# Mutating a nanobody against a Hyphomicrobiales DNA-binding protein

The starting design was a 120-residue nanobody (VHH) that could not be placed reliably on its target, a DNA-binding protein from Hyphomicrobiales, or possibly one domain of it. All structures and binding effects described here were computed, not measured.

Target sequence: MKIQAEPPIDLVWGAAEIGKEINRKPRQTFHMLESGLLPARKVGNQWVAERGKLRAFFLGDGEQAA

Starting nanobody: QVQLQESGGGSVQAGGSLRLSCVASGSTSRIQLTDWYRQAPGKQRELVAGILKDGDINYGDFVKGRFTISRDNAKNTVYLQMDSLKPEDTAVYYCAAIVRLAPGVNKTYWGHGTQVTVSS

Structure prediction before any mutation:
Amino acid sequence: MKIQAEPPIDLVWGAAEIGKEINRKPRQTFHMLESGLLPARKVGNQWVAERGKLRAFFLGDGEQAA
Amino acid sequence: QVQLQESGGGSVQAGGSLRLSCVASGSTSRIQLTDWYRQAPGKQRELVAGILKDGDINYGDFVKGRFTISRDNAKNTVYLQMDSLKPEDTAVYYCAAIVRLAPGVNKTYWGHGTQVTVSS
């Protein structure tokens, strides 16, 4: 539940790779991760997030477009 | 709870400028990130610019120095200065804010959007 370290079906590993998914620079992405602003987990020294959750969270899944 | 209100949209000829405003009200001290997004007809919504609570700024690749995001904390307002406008910038522009509701709990609030139309 807190860690999705089983086989990585659709996981994005690393702050830089997470940033690419949300079109943000690595420095801003890292700050957002450290501040708990993204649907991601820290596994060891590496951040990991599910690609679908990142997309739904930021890239306009359409449900809350005003 | 946060409410966002955009303003400053309108029609302009190519090469012109507009400044959008996003005024936040409610629990504004809990806002961690404010973004501008845009959505043109038939296209997916895309990030234009974002500003973190600490002032760190990010721009979408298409901006190429033509737009500038800024913030006035005293007025709880985030601005988007758009210069050298092109017809392809025509879209509805949305303000969005990520708000910290509780430790580990965040929510994104969206404004209603403001139309920007750039004619050739």
């Amino acid at each position: 539940m807190k860690i999705q370290a089983e086989p990585p079906i659709d996981l994005v590993w690393g702050a830089a790779e997470i940033g690419k998914e949300i079109n943000r620079k690595p420095r801003q992405t890292f700050h957002m991760l450290e501040s708990g602003l993204l649907p991601a987990r820290k596994v060891g020294n590496q951040w990991v997030a599910e690609r679908g959750k990142l997309r739904a969270f930021f890239l306009g899944d359409g449900e809350q477009a005003a | 709870q946060v409410q966002l209100q955009e303003s400053g949209g309108g029609s302009v000829q190519a090469g012109g400028s507009l400044r959008l405003s996003c005024v936040a009200s409610g629990s504004t001290s809990r806002i961690q990130l404010t973004d501008w997004y845009r959505q043109a007809p038939g296209k997916q919504r895309e990030l234009v610019a974002g500003i973190l609570k600490d002032g760190d700024i990010n721009y979408g690749d298409f901006v190429k120095g033509r737009f500038t995001i800024s913030r006035d904390n005293a007025k709880n307002t985030v601005y988007l200065q758009m210069d050298s406008l092109k017809p392809e910038d025509t879209a509805v522009y949305y303000c969005a804010a990520i708000v910290r509701l509780a430790p580990g709990v965040n929510k994104t609030y969206w404004g209603h959007g403001t139309q920007v139309t750039v004619s050739s």

Residues are numbered sequentially along each chain, not by an antibody scheme.

## Trial 1: L33→H/L52→Q

Two nanobody leucines, in CDR1 and CDR2, became polar residues. With the starting orientation uncertain, neither had known partners. Predicted binding was weaker. The mutant had no reliable placement either, so contacts could not explain the loss or assign it to one mutation.

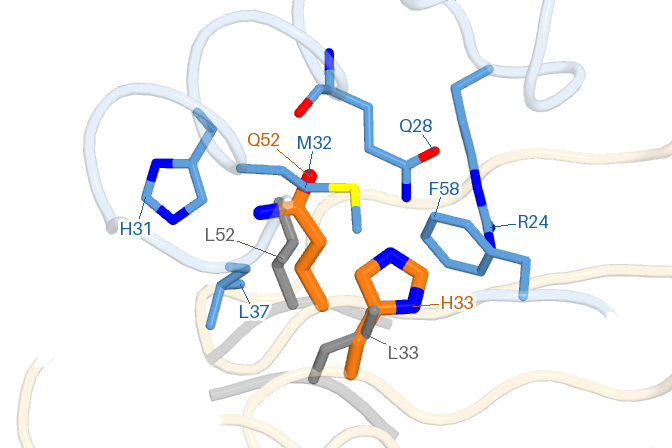
L33→H/L52→Q near target R24, Q28, H31, M32, L37 and F58, with old side chains in gray, new ones in orange and target residues in blue. Each close-up shows one of several predicted models, with close polar atoms joined by dashes; the description keeps to bonds found in a majority of the models.

## Trial 2: D56→S/I57→Y

This pair removed a negative charge from CDR2 and put an aromatic ring beside it, at positions with no established contacts. Predicted binding stayed about the same. The orientation remained unresolved, and the mutations were not kept.

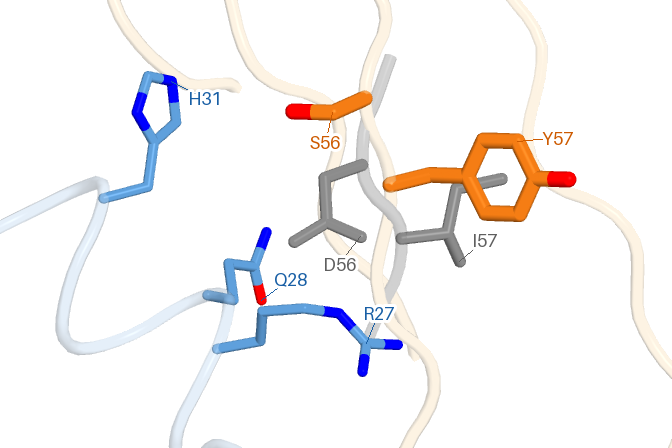
D56→S/I57→Y with target R27, Q28 and H31.

## Trial 3: L52→I/N106→H

The CDR2 leucine became its β-branched isomer, and an asparagine in CDR3 became histidine. Neither original residue had a defined partner. The result was weaker predicted binding, again without a trustworthy arrangement to show which mutation was responsible.

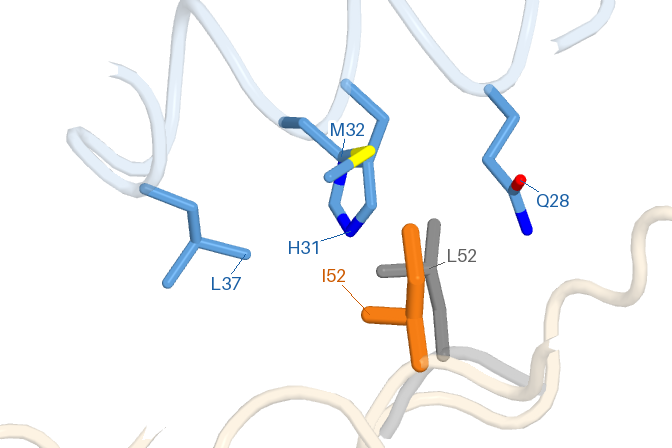
L52→I with target Q28, H31, M32 and L37.

## Trial 4: L52→R

Nanobody L52, its contacts still unknown, was changed on its own to a long, positively charged arginine. Predicted binding weakened. This time the loss belonged to position 52, although the uncertain placement left the cause open.

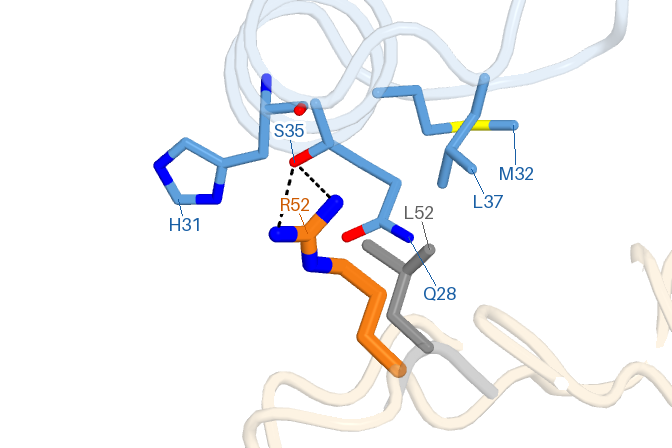
L52→R with target Q28, H31, M32, S35 and L37.

## Trial 5: L52→T/N58→W

Two CDR2 residues without assigned contacts were replaced, leucine by the smaller threonine and asparagine by bulky tryptophan. Binding was predicted to be weaker. No dependable binding mode emerged to explain it, and the starting sequence remained the best design so far.

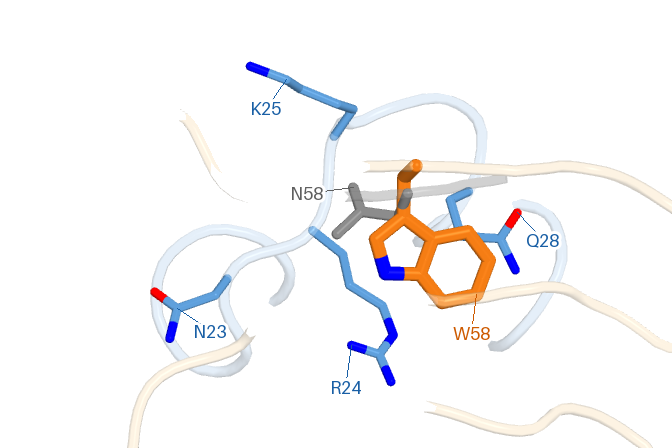
N58→W with target N23, R24, K25 and Q28.

## Trial 6: G50→T

Glycine 50 in CDR2, which had no side chain and no known contacts, became threonine. Predicted binding was essentially unchanged. The new T50 formed a hydrogen bond with target R24, but that brought no clear gain, and the mutation was set aside.

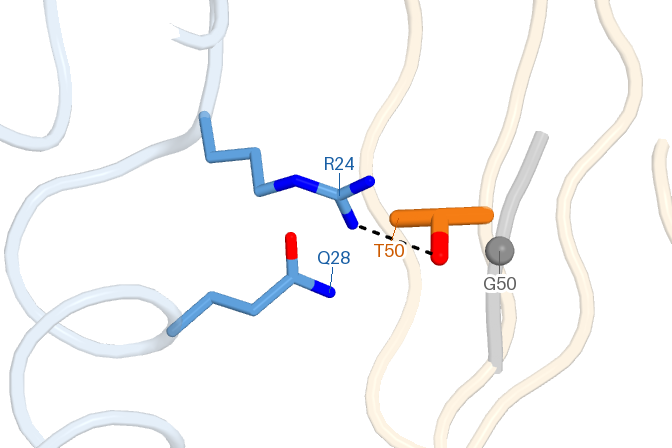
G50→T with target R24 and Q28.

## Trial 7: I57→E/R100→T

An acid was added to CDR2 and a base removed from CDR3, replacing residues whose partners were undefined. There was little change in predicted binding. E57 only grazed target Q28, and T100 only grazed target L37, perhaps too lightly to matter. Neither was retained.

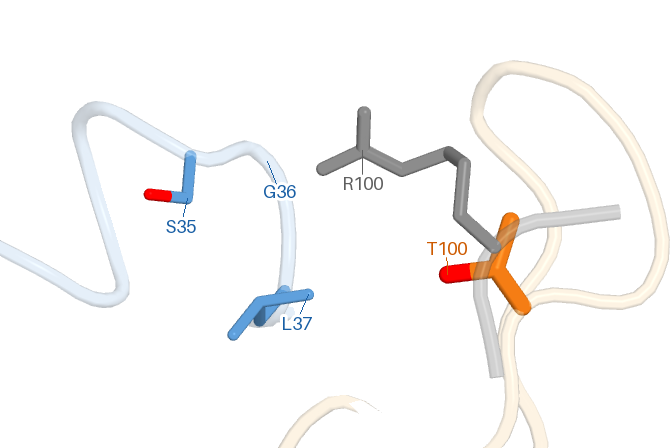
R100→T with target S35, G36 and L37.

## Trial 8: L33→Y/L52→M

The CDR1 leucine became a larger tyrosine and the CDR2 leucine a flexible methionine, with neither leucine yet located against the target. Predicted binding came out weaker than for the starting design. The complex stayed ill-defined, so the two effects could not be separated.

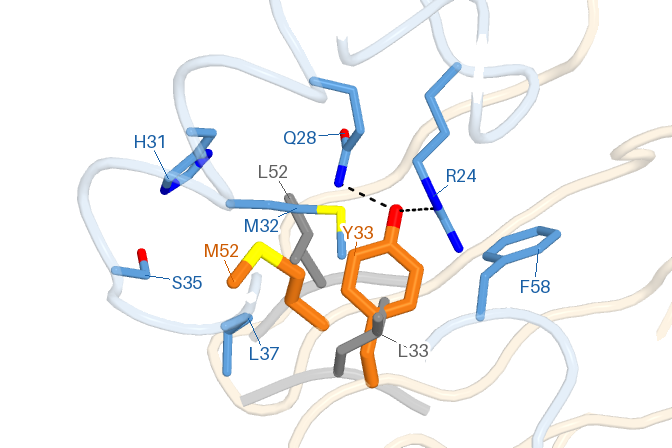
L33→Y/L52→M with target R24, Q28, H31, M32, S35, L37 and F58.

## Trial 9: G50→T/L52→M

Two previously tried CDR2 mutations were combined on the starting design, where G50 and L52 had no settled contacts. Predicted binding was stronger, and this became the best design so far.

T50 hydrogen-bonded to target R24 and rested against target Q28, while M52 lay against H31 and M32 on the same target helix. Since G50→T alone had been neutral, methionine made the difference in this background. Its unbranched, nonpolar side chain probably adapted well to the helix surface. Methionine was never tested alone, so its loss in trial 8 could have reflected either the tyrosine at 33 or the absence of T50.

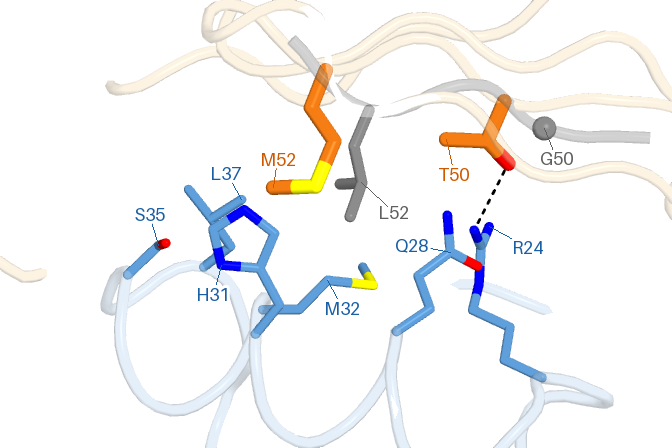
G50→T/L52→M with target R24, Q28, H31, M32, S35 and L37.

## Trial 10: T108→L

In the T50/M52 design, T108 of CDR3 hydrogen-bonded to the backbone of target F57. Leucine, which has no hydroxyl, took its place. The mutation strengthened predicted binding and was carried forward.

L108 sat against target F57 and F58, while nanobody I98 lost its contact with F58. Covering these aromatic rings with a nonpolar side chain appeared to be worth more than the hydrogen bond and packing given up.

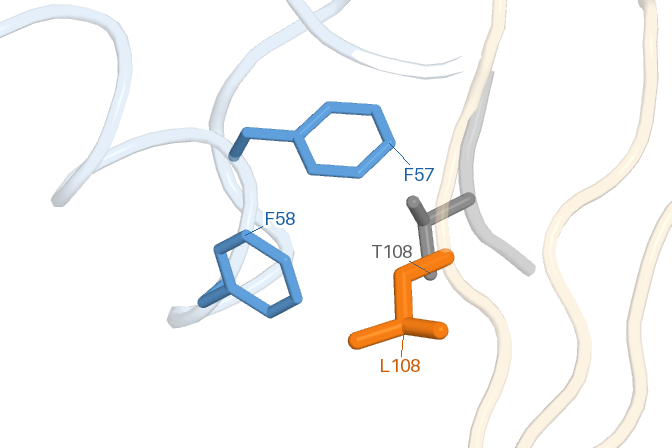
T108→L with target F57 and F58.

## Trial 11: Q32→R

Q32 in CDR1, which leaned on target L37, was replaced by arginine. Predicted binding hardly moved, and glutamine stayed. R32 touched the same leucine, suggesting that the contact relied on the hydrocarbon stem both residues share, with no evident role for the charge.

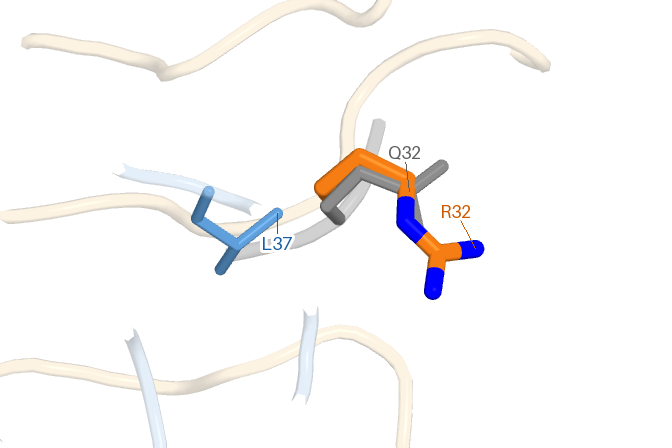
Q32→R with target L37.

## Trial 12: D54→Q

D54 in CDR2 formed a hydrogen bond with target H31 and was exchanged for the longer, neutral glutamine. Weaker predicted binding followed. Q54 found no lasting partner, and nanobody D56 also lost its contact with H31. The short carboxylate probably had the reach and chemistry to hold this part of the loop against the histidine, so D54 was kept.

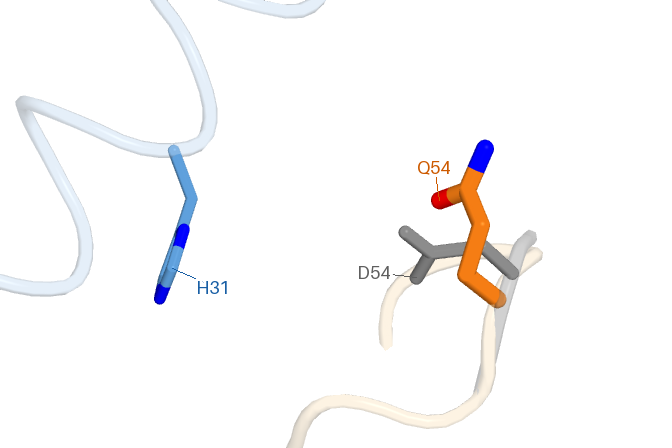
D54→Q with target H31.

## Trial 13: Q32→K/L108→Y

Lysine replaced Q32, which touched target L37, and tyrosine replaced L108, which lay against target F57 and F58. Predicted binding was much stronger, making this the best design so far.

K32 and Y108 kept the partners of their predecessors, and nanobody framework residue W110 gained a hydrogen bond to the backbone of target F58. An aromatic ring may have fitted the two phenylalanines better and helped seat the neighbouring strand. The neutral result for arginine at 32 hinted at tyrosine as the larger contributor, but neither mutation was tested separately.

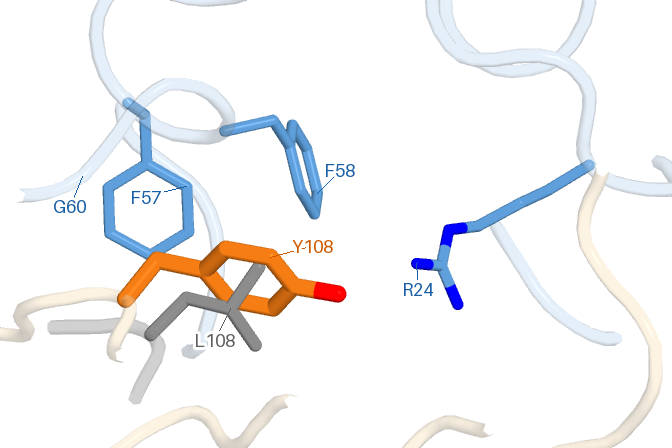
L108→Y with target R24, F57, F58 and G60.

## Trial 14: Y108→R

The CDR3 tyrosine lying against target F57 and F58 became arginine. Predicted binding was far weaker, and Y108 was retained.

R108 still reached both phenylalanines, but it put a positive charge close to target R24. Nanobody L33 and I98 both came away from target L37, and the W110 hydrogen bond disappeared. Charge repulsion, together with the loss of the ring, probably disturbed the interface well beyond the mutated position.

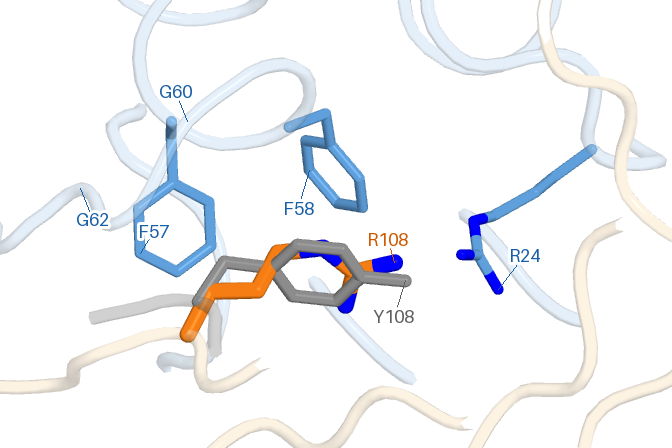
Y108→R with target R24, F57, F58, G60 and G62.

## Trial 15: Y59→W/Y108→F

Two nanobody tyrosines were changed to other aromatics. Y59 in CDR2 had a hydrogen bond from its backbone to target K25, and Y108 contacted target F57 and F58. The pair weakened predicted binding and was dropped.

W59 preserved the backbone bond. F108 stayed on both phenylalanines and added a main-chain hydrogen bond with target D61. These contacts did not account for the loss, which could have come from the missing hydroxyl at 108, the extra bulk at 59, or both.

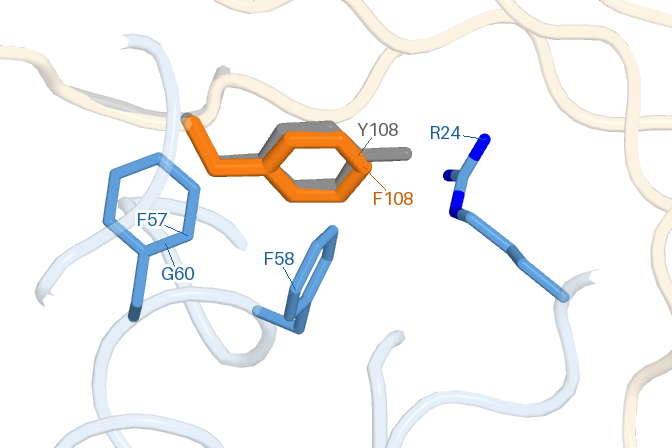
Y108→F with target R24, F57, F58 and G60.

## Trial 16: Y59→E

Nanobody Y59, bonded through its backbone to target K25, became glutamate. Predicted binding remained about level, and the mutation was not adopted. Despite their opposite charges, E59 only brushed K25 and formed no salt bridge. The tyrosine ring therefore seemed to contribute little.

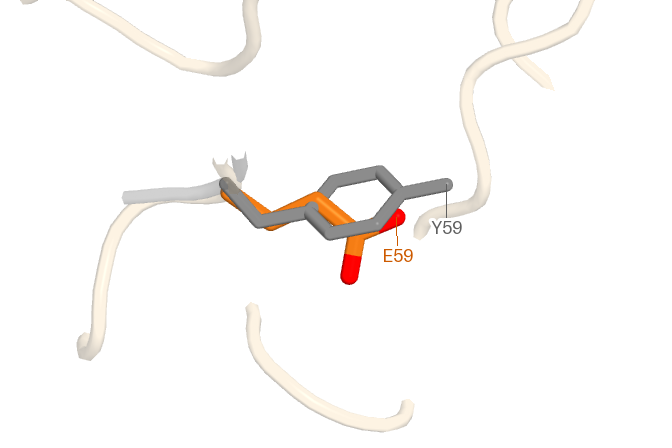
Y59→E, with no target residue near enough to be drawn.

## The final design and what the target favors

The best design overall came from trial 13 and carried Q32→K/G50→T/L52→M/T108→Y relative to the start. Its predicted binding was far stronger, and its interface was modelled with confidence.

Final nanobody: QVQLQESGGGSVQAGGSLRLSCVASGSTSRIKLTDWYRQAPGKQRELVATIMKDGDINYGDFVKGRFTISRDNAKNTVYLQMDSLKPEDTAVYYCAAIVRLAPGVNKYYWGHGTQVTVSS

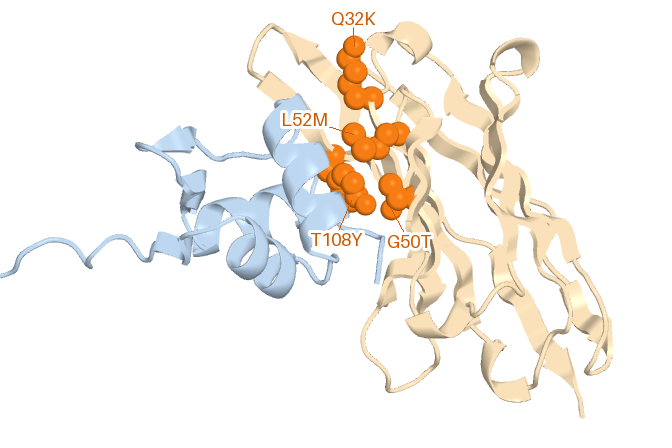
The whole final complex, with the target in pale blue, the nanobody in pale orange and side chains that differ from the start as orange spheres.

The predictions favored nonpolar cover for the target's hydrophobic residues. At nanobody position 108, facing target F57 and F58, leucine did better than threonine, and the best design had tyrosine. Methionine at 52, paired with threonine at 50, suited target H31 and M32. Nanobody K32, L33, I98 and N106 surrounded target L37.

Around the target's basic and polar residues, the model favored acids and hydrogen-bonding groups. Nanobody D35, D56 and D61 formed salt bridges with target R24, R27 and K25, respectively. Nanobody Y37 and T50 hydrogen-bonded to R24, N58 to R27, and D54 to H31. Nanobody R100, N106 and W110 bonded to the target backbone, and K107 paired with target D61. Most of these roles were inferred from the structure, with D54 supported by a single mutation.

The predictions argued most strongly against a positive charge at 108, close to target R24, and also against glutamine at 54 and arginine at 52. Designs with glutamine, isoleucine or threonine at 52, or with L33 replaced, also fared worse, though always alongside a second mutation. Overall, they favored an uncharged aromatic at 108, a flexible nonpolar residue at 52 beside a small hydroxyl-bearing one at 50, and a short acid at 54.